The target is a porin from Novosphingobium, or possibly one domain of it: MNCLNLAAIGLHLLSIHEKPGYNDQNYGLYAQSECGFVVGGYYNSYRRPSFQIGWRAETDHLPLFFEIGGVTGYPNHLIEPYAMAGVKLGPLRVGFVPHVTGVNKTSVVHAVVQFKL

The starting binder is a nanobody of 120 residues: QWQLVESGGGLVQAGGSLRLSCTASGFTRPPFVMAWYRQTAGNEREWVAFILRNGIPMYAKSVKGRFTISRDNAKNTVYLQMNSLKPEDTAVYYCATISLSPDGFPLKHWGQGTPVTVSS

Computed backbone of the complex, before any changes:
């Protein structure tokens, strides 16, 4: 398994923010390596470009995934940590980013679609 | 609390058409995602199509161009129009949804399945 080999490409689609006033159209692109490394970019909750670096873990016998990483473009810090857990449905992944006091202002449900190469 | 009820399955000749329906009850809002899977004997469930709350659909390569997914959010119902059916489409078809818990967490739900048989 080679972390430098591309295993999939994906699209950031849309989100649902718990609180009003945030941009829900968080479109963008990402690439995932064979070992689960993720790099990408999207138009974020504050209508700014974000770049992400993360790692995604999936289980083969459960329709679940987890992802952790760092993201730029949010107003309070140069790089913000993120954690997301969710469910898979075919090529679709729908994840939940919890509200953590001191890190983010709202929880988010986020949808991506992924195409295996 | 919530239920998914599929209908519309049956026996059809190759080249024919069927329309499956799935009604979701017990949800306060339309499910975020509604979808169809299918399963043949001895195999895992295979994703067929999904449709987001806003109407954007996506299809598995094996059914693209022959099947059409749609939803009626007022009735919380998803449809699968299956045209140009082939014997390899024979399976039990399952409705699935992704809904949001009161805390916002995405939860996947399954229906009981409706069998479809395509004879040659």
């Amino acid at each position: 398994m080679n972390c430098l080999n591309l295993a999939a490409i994906g699209l950031h689609l849309l989100s649902i923010h718990e609180k009003p006033g945030y941009n829900d159209q968080n479109y963008g692109l990402y690439a995932q390596s064979e070992c689960g490394f993720v790099v990408g970019g999207y138009y974020n909750s504050y209508r700014r470009p974000s770049f992400q670096i993360g790692w995604r873990a999936e289980t083969d016998h459960l329709p679940l995934f987890f992802e952790i990483g760092g993201v730029t473009g949010y107003p309070n810090h140069l790089i913000e940590p993120y954690a997301m857990a969710g469910v898979k449905l075919g090529p679709l992944r729908v994840g939940f980013v919890p509200h953590v006091t001191g890190v983010n202002k709202t929880s988010v449900v986020h949808a991506v679609v992924q195409f295996k190469l | 609390q919530w239920q998914l009820v599929e209908s519309g399955g049956g026996l059809v000749q190759a080249g024919g058409s069927l329309r499956l329906s799935c009604t979701a009850s017990g949800f306060t809002r339309p499910p975020f995602v509604m979808a169809w899977y299918r399963q043949t004997a001895g195999n895992e469930r295979e994703w067929v199509a999904f449709i987001l709350r806003n109407g954007i659909p996506m299809y598995a390569k094996s059914v693209k161009g022959r099947f059409t997914i749609s939803r009626d959010n007022a009735k919380n119902t998803v449809y699968l129009q299956m045209n140009s059916l082939k014997p390899e489409d024979t399976a039990v078809y399952y409705c699935a949804t992704i809904s949001l818990s009161p805390d916002g967490f995405p939860l996947k739900h399954w229906g009981q399945g409706t069998p479809v048989t395509v004879s040659s």

The site is a largely hydrophobic face of the target's β-strands. The binder's CDR1 lies against target Leu14, Ile16 and their neighbors, CDR2 reaches Pro91, Leu92 and Phe115, and CDR3 covers Val87, Val94, Phe96 and Val109. Framework residues meet the target loop at Gly90.

Numbering is sequential along each chain and follows no antibody scheme. All structures and binding outcomes here are predictions, with no affinity measurements behind them. Each trial modifies the best design so far, called the template.

## Trial 1: Position 104

What happens on changing glycine 104 to phenylalanine in CDR3? The substitution is predicted to boost binding greatly. Glycine only grazes target Phe96 and Val109, whereas the ring lies against both and reaches Ile16, His17, Glu18, Ser107 and Val108, probably burying surface left uncovered before. This variant becomes the template.

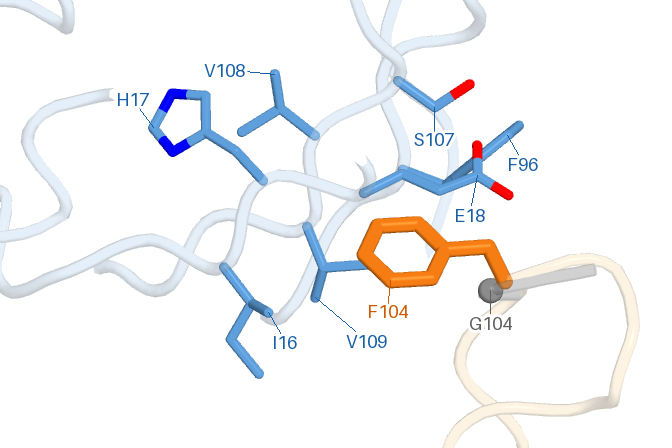
Glycine 104 to phenylalanine near target Ile16, Phe96 and Val109, with the old residue gray, the new orange and the target blue. Here and below, any dashes link polar atoms that lie close in one sampled model; the description keeps to bonds found in a majority of the models.

## Trial 2: Positions 29 and 32

How does CDR1 respond to arginine 29 to tyrosine with phenylalanine 32 to tryptophan? The pair scores above the template, and both are carried forward. Neither residue at 29 holds a steady target contact. Trp32 keeps the old ring's partners and adds target Ser15 and His110, while binder Pro106 gains target Val109. The broader ring is a plausible cause, though it is not tested alone.

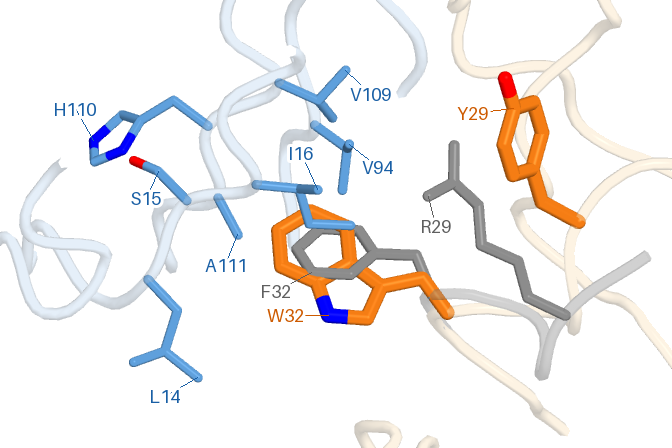
Arginine 29 to tyrosine and phenylalanine 32 to tryptophan, with target Leu14, Ser15 and His110.

## Trial 3: Positions 32 and 104

What follows from returning tryptophan 32 to phenylalanine and phenylalanine 104 to glycine? Together they are predicted to be strongly deleterious. The contacts gained at both positions disappear, as does that of binder Pro106 with target Val109. Tyr29 alone evidently cannot sustain the improvement, and the template stands.

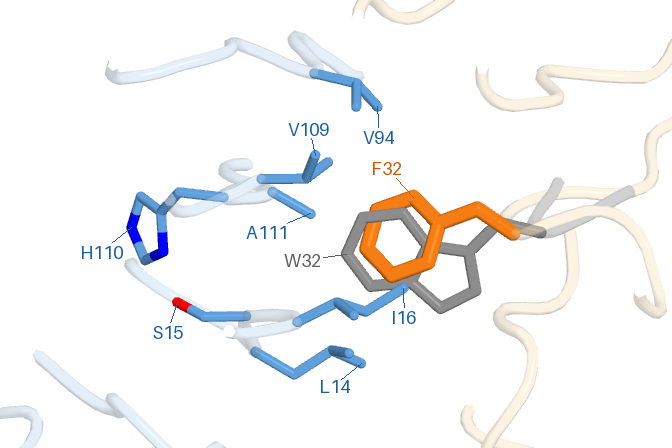
Tryptophan 32 to phenylalanine beside target Ser15, Ile16 and His110.

## Trial 4: Positions 105 and 108

What about phenylalanine 105 to proline with lysine 108 to threonine? This CDR3 pair is predicted to diminish binding and is dropped. Pro105 still meets target Phe96, but the short threonine loses lysine's hydrogen bond to the target Lys88 backbone and its contact with Pro63. Binder Trp32 also changes some partners. Either substitution could be responsible.

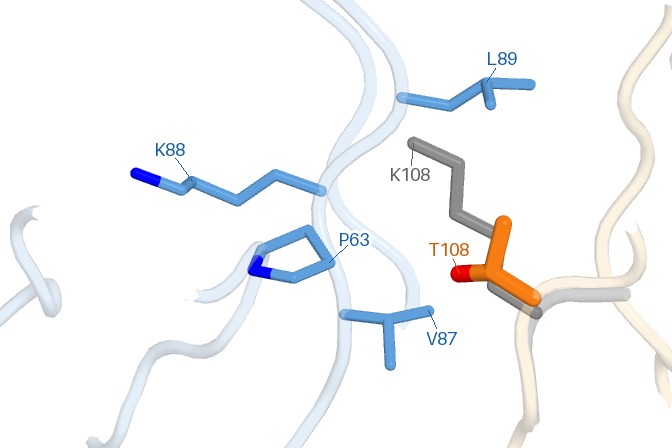
Lysine 108 to threonine near target Pro63, Lys88 and Leu89.

## Trial 5: Position 106

How does CDR3 take proline 106 to glycine? The variant scores far below the template. Proline rests on target Val94, Gly95, Phe96 and Val109; with glycine, the binder cannot be placed reliably. Removing the ring may cost both nonpolar contact and backbone rigidity.

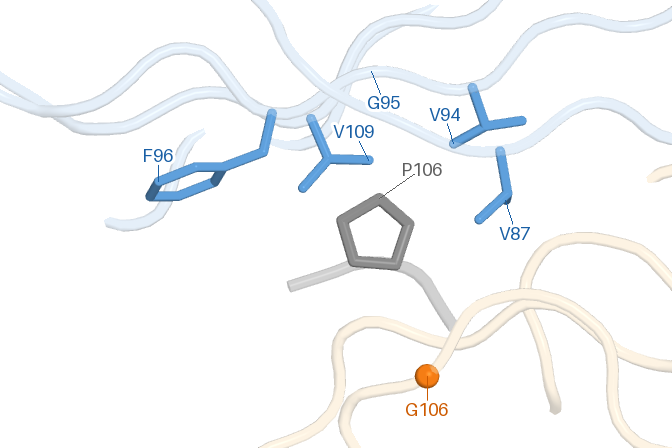
Proline 106 to glycine, overlaid on the template's pose, near target Val94 and Phe96.

## Trial 6: Position 106

And proline 106 to valine? This too is predicted to diminish binding sharply, and no dependable pose emerges. Valine is nonpolar and close to proline in size, so the position seems to need proline's particular shape or its restraint on the backbone.

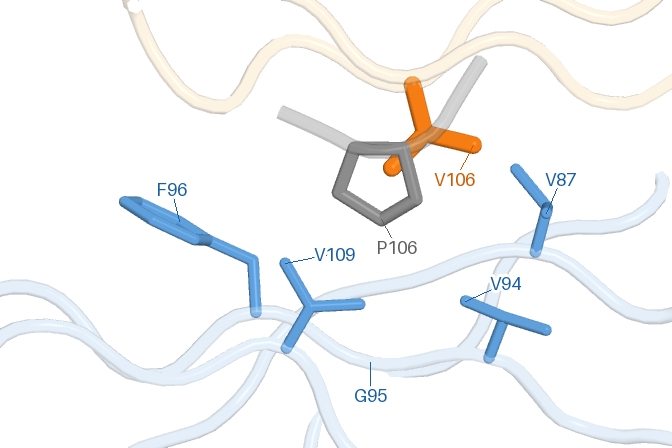
Proline 106 to valine beside target Val94, Gly95 and Phe96.

## Trial 7: Positions 52 and 106

What comes of leucine 52 to glutamine in CDR2 with proline 106 to tyrosine? The combination is predicted to be highly deleterious, leaving the binder's placement uncertain. Leu52 only brushes target Leu14 and Leu92 in the template. Proline's loss is the likelier cause, given the single substitutions there, but glutamine may contribute.

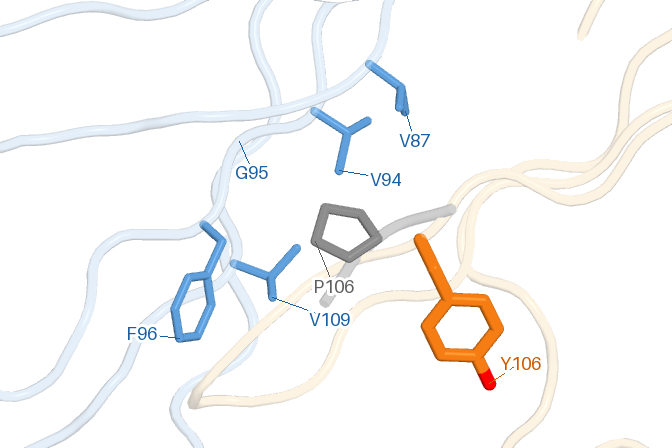
Proline 106 to tyrosine, overlaid on the template's pose, near target Val94 and Phe96.

## Trial 8: Position 58

Does changing methionine 58 to leucine matter? The substitution is predicted to be neutral. This CDR2 residue keeps target Pro91 and Phe115 while losing Val113, suggesting that a similar hydrophobic side chain can do much the same job. The template retains methionine.

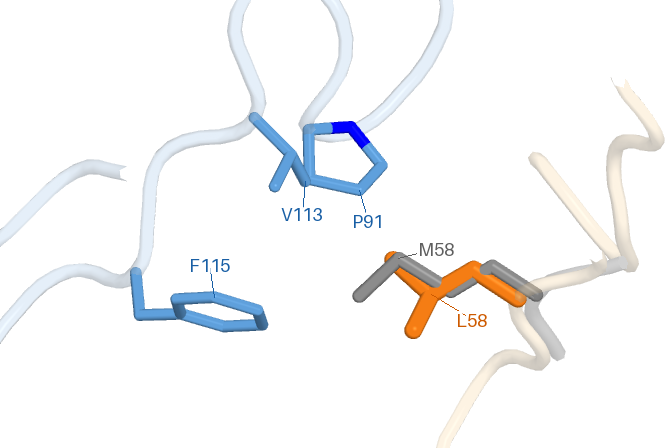
Methionine 58 to leucine with target Pro91, Val113 and Phe115.

## Trial 9: Position 108

What does lysine 108 to arginine do? It scores about level with the template, so lysine stays. Arginine preserves the hydrogen bond to the target Lys88 backbone and the contact with Pro63, though not Leu89; elsewhere, binder Asn54 gains target Leu14. A long, positively charged donor appears to serve in either form.

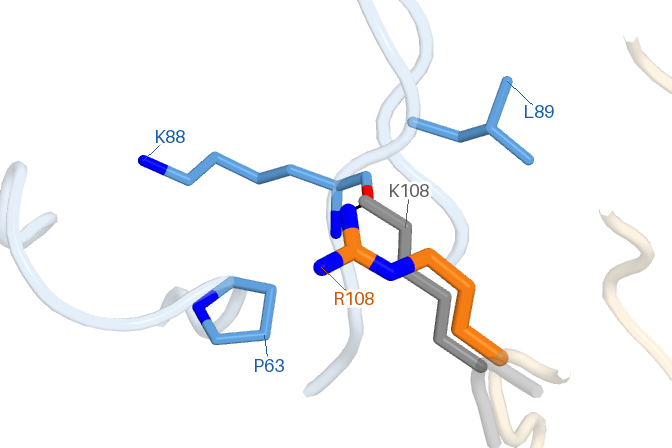
Lysine 108 to arginine with target Pro63, Lys88 and Leu89.

## Trial 10: Position 98

How does isoleucine 98 to phenylalanine fare in CDR3? It is predicted to diminish binding severely. Isoleucine nestles among target Val87, Leu89 and Val94, whereas the variant has no trustworthy pose. A larger, flat ring may not fit a space that suits a branched chain.

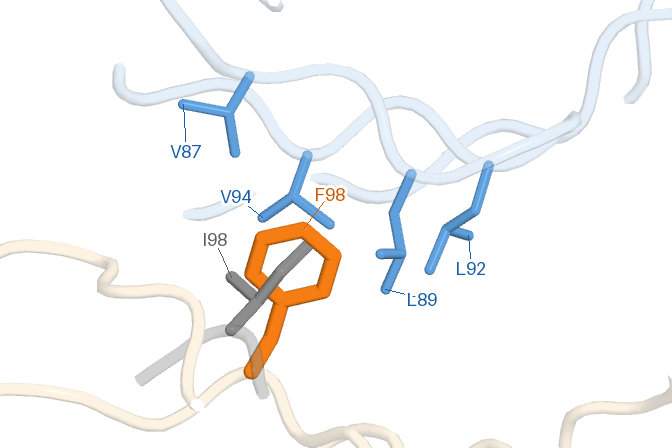
Isoleucine 98 to phenylalanine among target Val87, Leu89 and Val94.

## Trial 11: Position 100

What of leucine 100 to tryptophan, further along that loop? The result scores far below the template. Leucine sits against target Val109, and with tryptophan the complex is too uncertain to interpret. Crowding by the bulky indole is one possible explanation.

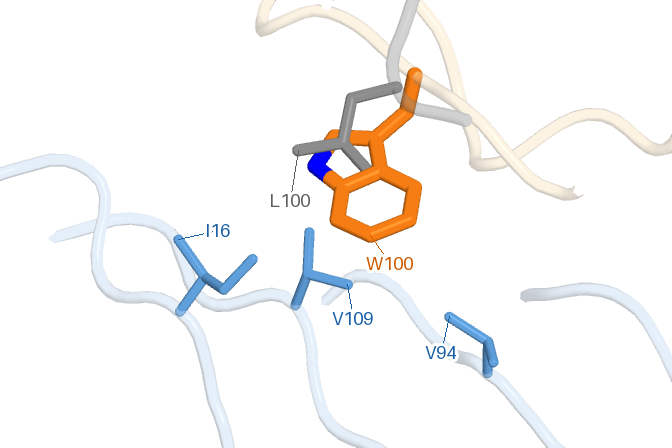
Leucine 100 to tryptophan near target Ile16, Val94 and Val109.

## Trial 12: Positions 54 and 57

Where do asparagine 54 to serine and proline 57 to alanine lead? These CDR2 substitutions are predicted to be beneficial together, and both enter the template. Position 54 skims target Leu14 before and after, and 57 has no stable contact, so their own contacts explain little. Binder Ile56 now settles on target Leu14, perhaps because the loop adjusts.

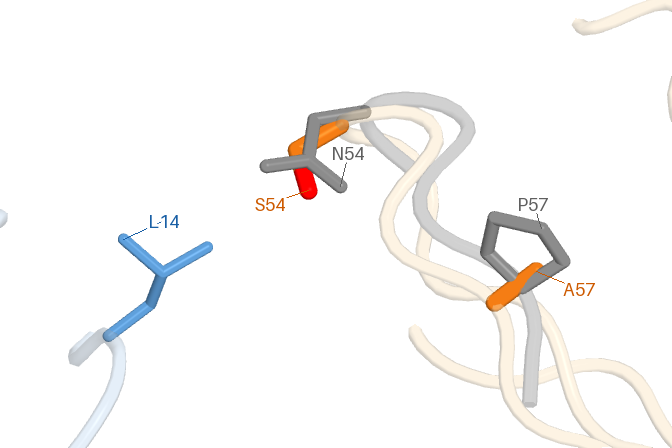
Asparagine 54 to serine and proline 57 to alanine, with target Leu14.

## Trial 13: Positions 58 and 106

How does this template take methionine 58 to isoleucine with proline 106 to tyrosine? The pair is predicted to be strongly deleterious. Without a reliable pose, the fate of methionine's contacts with target Val113 and Phe115 is unknown. The result matches the earlier replacements of Pro106, although isoleucine's share cannot be separated.

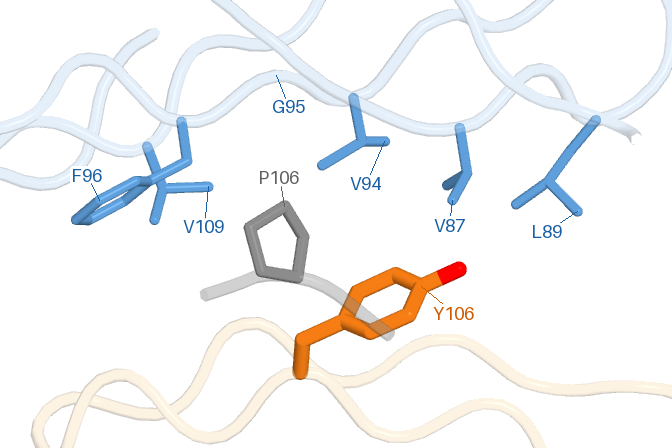
Proline 106 to tyrosine near target Val87, Val94 and Phe96.

## Trial 14: Position 104

What does phenylalanine 104 to glycine do on its own? It is predicted to diminish binding. The ring's broad footprint shrinks to a light touch on target Phe96 and Val109, while binder Trp32 loses target His110 and binder Pro106 loses target Val109. Phe104 thus contributes in its own right, possibly also by steadying its neighbors, and it stays.

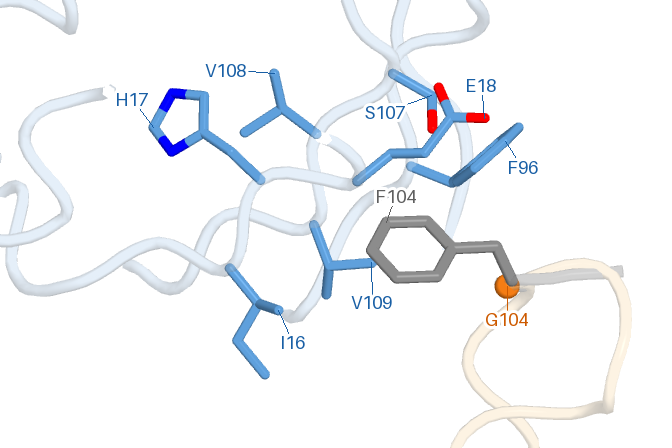
Phenylalanine 104 to glycine with target Ile16, Phe96 and Val109.

## Trial 15: Positions 32 and 98

What results from tryptophan 32 to phenylalanine with isoleucine 98 to arginine? The variant scores far below the template and has no convincing placement. Phenylalanine at 32 is compatible with the starting pose, so suspicion falls more on arginine, which would bring a charge among target Val87, Leu89 and Val94. Neither is isolated here.

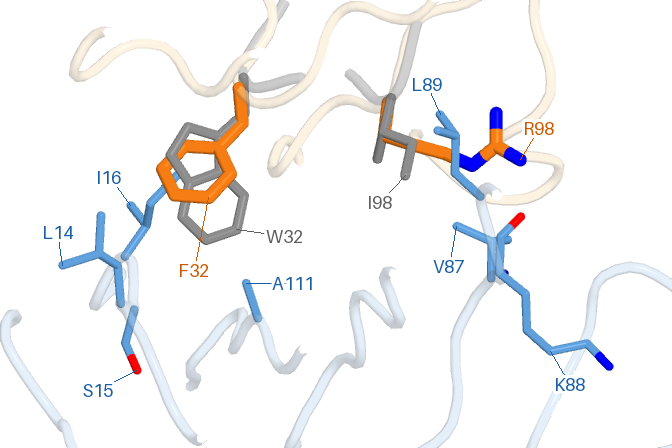
Tryptophan 32 to phenylalanine and isoleucine 98 to arginine, overlaid on the template's pose, with target Ile16, Val87 and Leu89.

## Trial 16: Positions 32 and 33

What if CDR1 changes tryptophan 32 to methionine and valine 33 to leucine? This is predicted to diminish binding greatly. Methionine keeps target Ile16, Val94 and Val109 but gives up Leu14, Ser15, His110 and Ala111. Leu33 still meets target Leu92, while binder Phe50 and Ile56 lose contacts. A slender chain probably cannot cover the strands as the indole does.

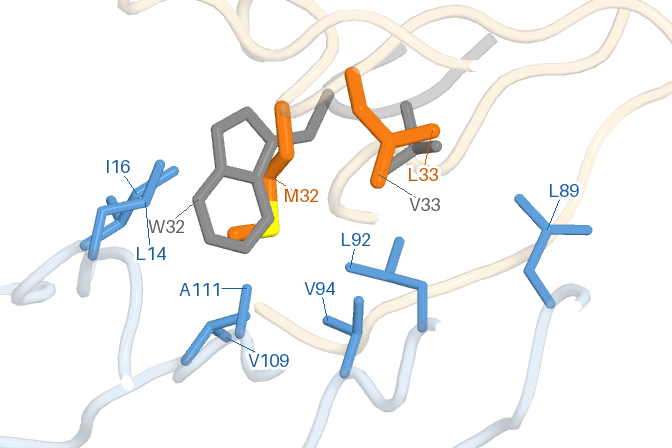
Tryptophan 32 to methionine and valine 33 to leucine, with target Ile16, Leu92 and Val94.

## Trial 17: Positions 33 and 106

How about valine 33 to lysine with proline 106 to phenylalanine? The pair is predicted to be severely deleterious, and its binding geometry is unresolved. Lysine would put a charge where valine meets target Leu92, and CDR3 again loses its proline. Either might suffice.

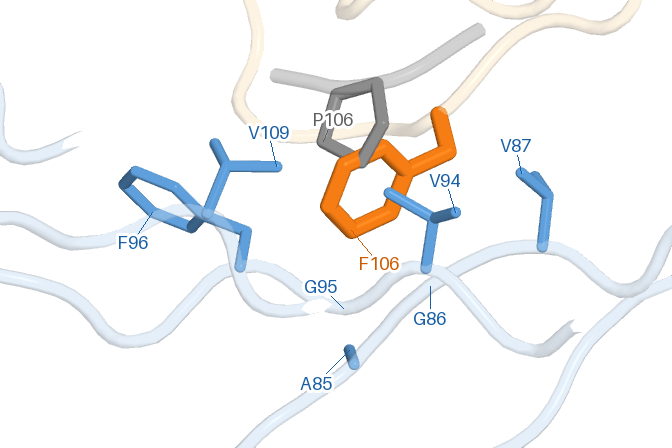
Proline 106 to phenylalanine, overlaid on the template's pose, near target Val87, Val94 and Phe96.

## Trial 18: Positions 32 and 33

What do tryptophan 32 to histidine and valine 33 to tyrosine bring? They score far below the template. The smaller, more polar histidine only grazes target Leu14 and Ile16. Tyr33 adds target Val94 to Leu92, but binder Phe50, Ile56 and Phe104 all lose contacts. Moving bulk from 32 to 33 seems to unsettle the wider interface.

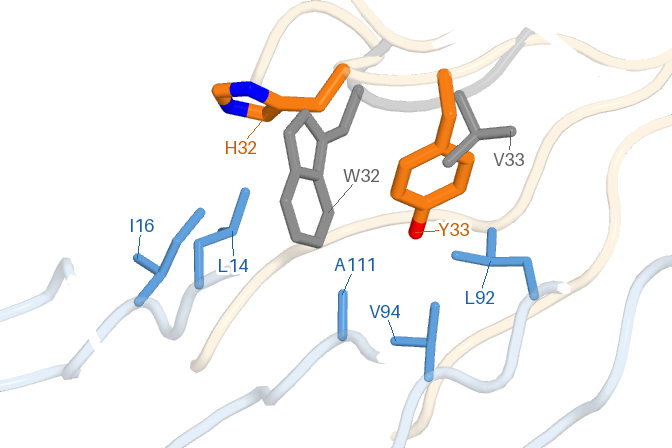
Tryptophan 32 to histidine and valine 33 to tyrosine, with the template overlaid on the new pose, near target Leu14, Ile16 and Leu92.

## Trial 19: Positions 100 and 104

How does CDR3 respond to leucine 100 to arginine with phenylalanine 104 to tyrosine? The combination is predicted to be highly deleterious and is not kept. Arginine loses leucine's hold on target Val109, and tyrosine retains only target Glu18, Phe96 and Val109. Binder Trp32 also sheds contacts. Added polarity probably suits this patch poorly, though the blame cannot be divided.

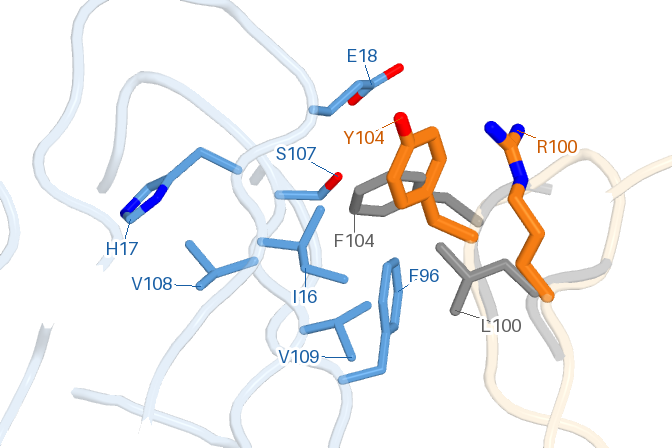
Leucine 100 to arginine and phenylalanine 104 to tyrosine, with target Glu18, Phe96 and Val109.

## What this target wants

The best design, from trial 12, scores far above the start and has a confidently predicted interface: QWQLVESGGGLVQAGGSLRLSCTASGFTYPPWVMAWYRQTAGNEREWVAFILRSGIAMYAKSVKGRFTISRDNAKNTVYLQMNSLKPEDTAVYYCATISLSPDFFPLKHWGQGTPVTVSS

It carries Tyr29, Trp32, Ser54, Ala57 and Phe104.

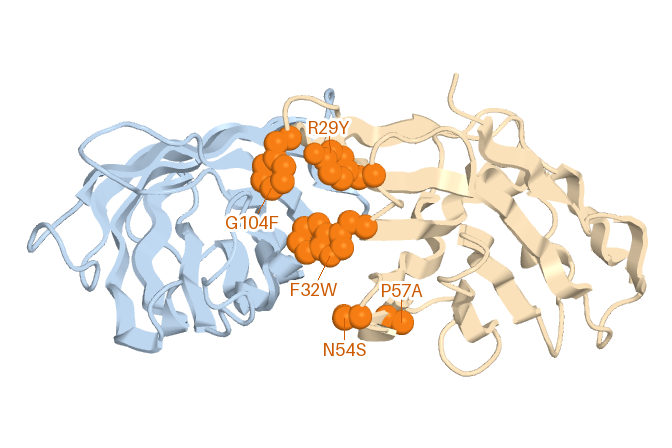
The whole final complex, with the target pale blue, the binder pale orange and side chains that differ from the start as orange spheres.

The predictions favor broad aromatic cover of the target's strands, with phenylalanine at binder position 104 and, on evidence from paired substitutions, tryptophan at 32. Around these they favor proline at 106 and aliphatic side chains at Val33, Ile98 and Leu100. Position 58 accepts methionine or leucine, and 108 accepts lysine or arginine, both able to reach the target backbone. Binder Tyr37, Trp47 and Phe50 cover the target's Leu89 to Leu92 stretch, but no trial varies them.

The changes to avoid, by these predictions, are replacing Pro106, shrinking 32 or 104, putting large rings at 98 or 100 and, less certainly, bringing charge onto the hydrophobic face. Extra bulk appears to help where target surface lies uncovered, and to hurt where a side chain already fits.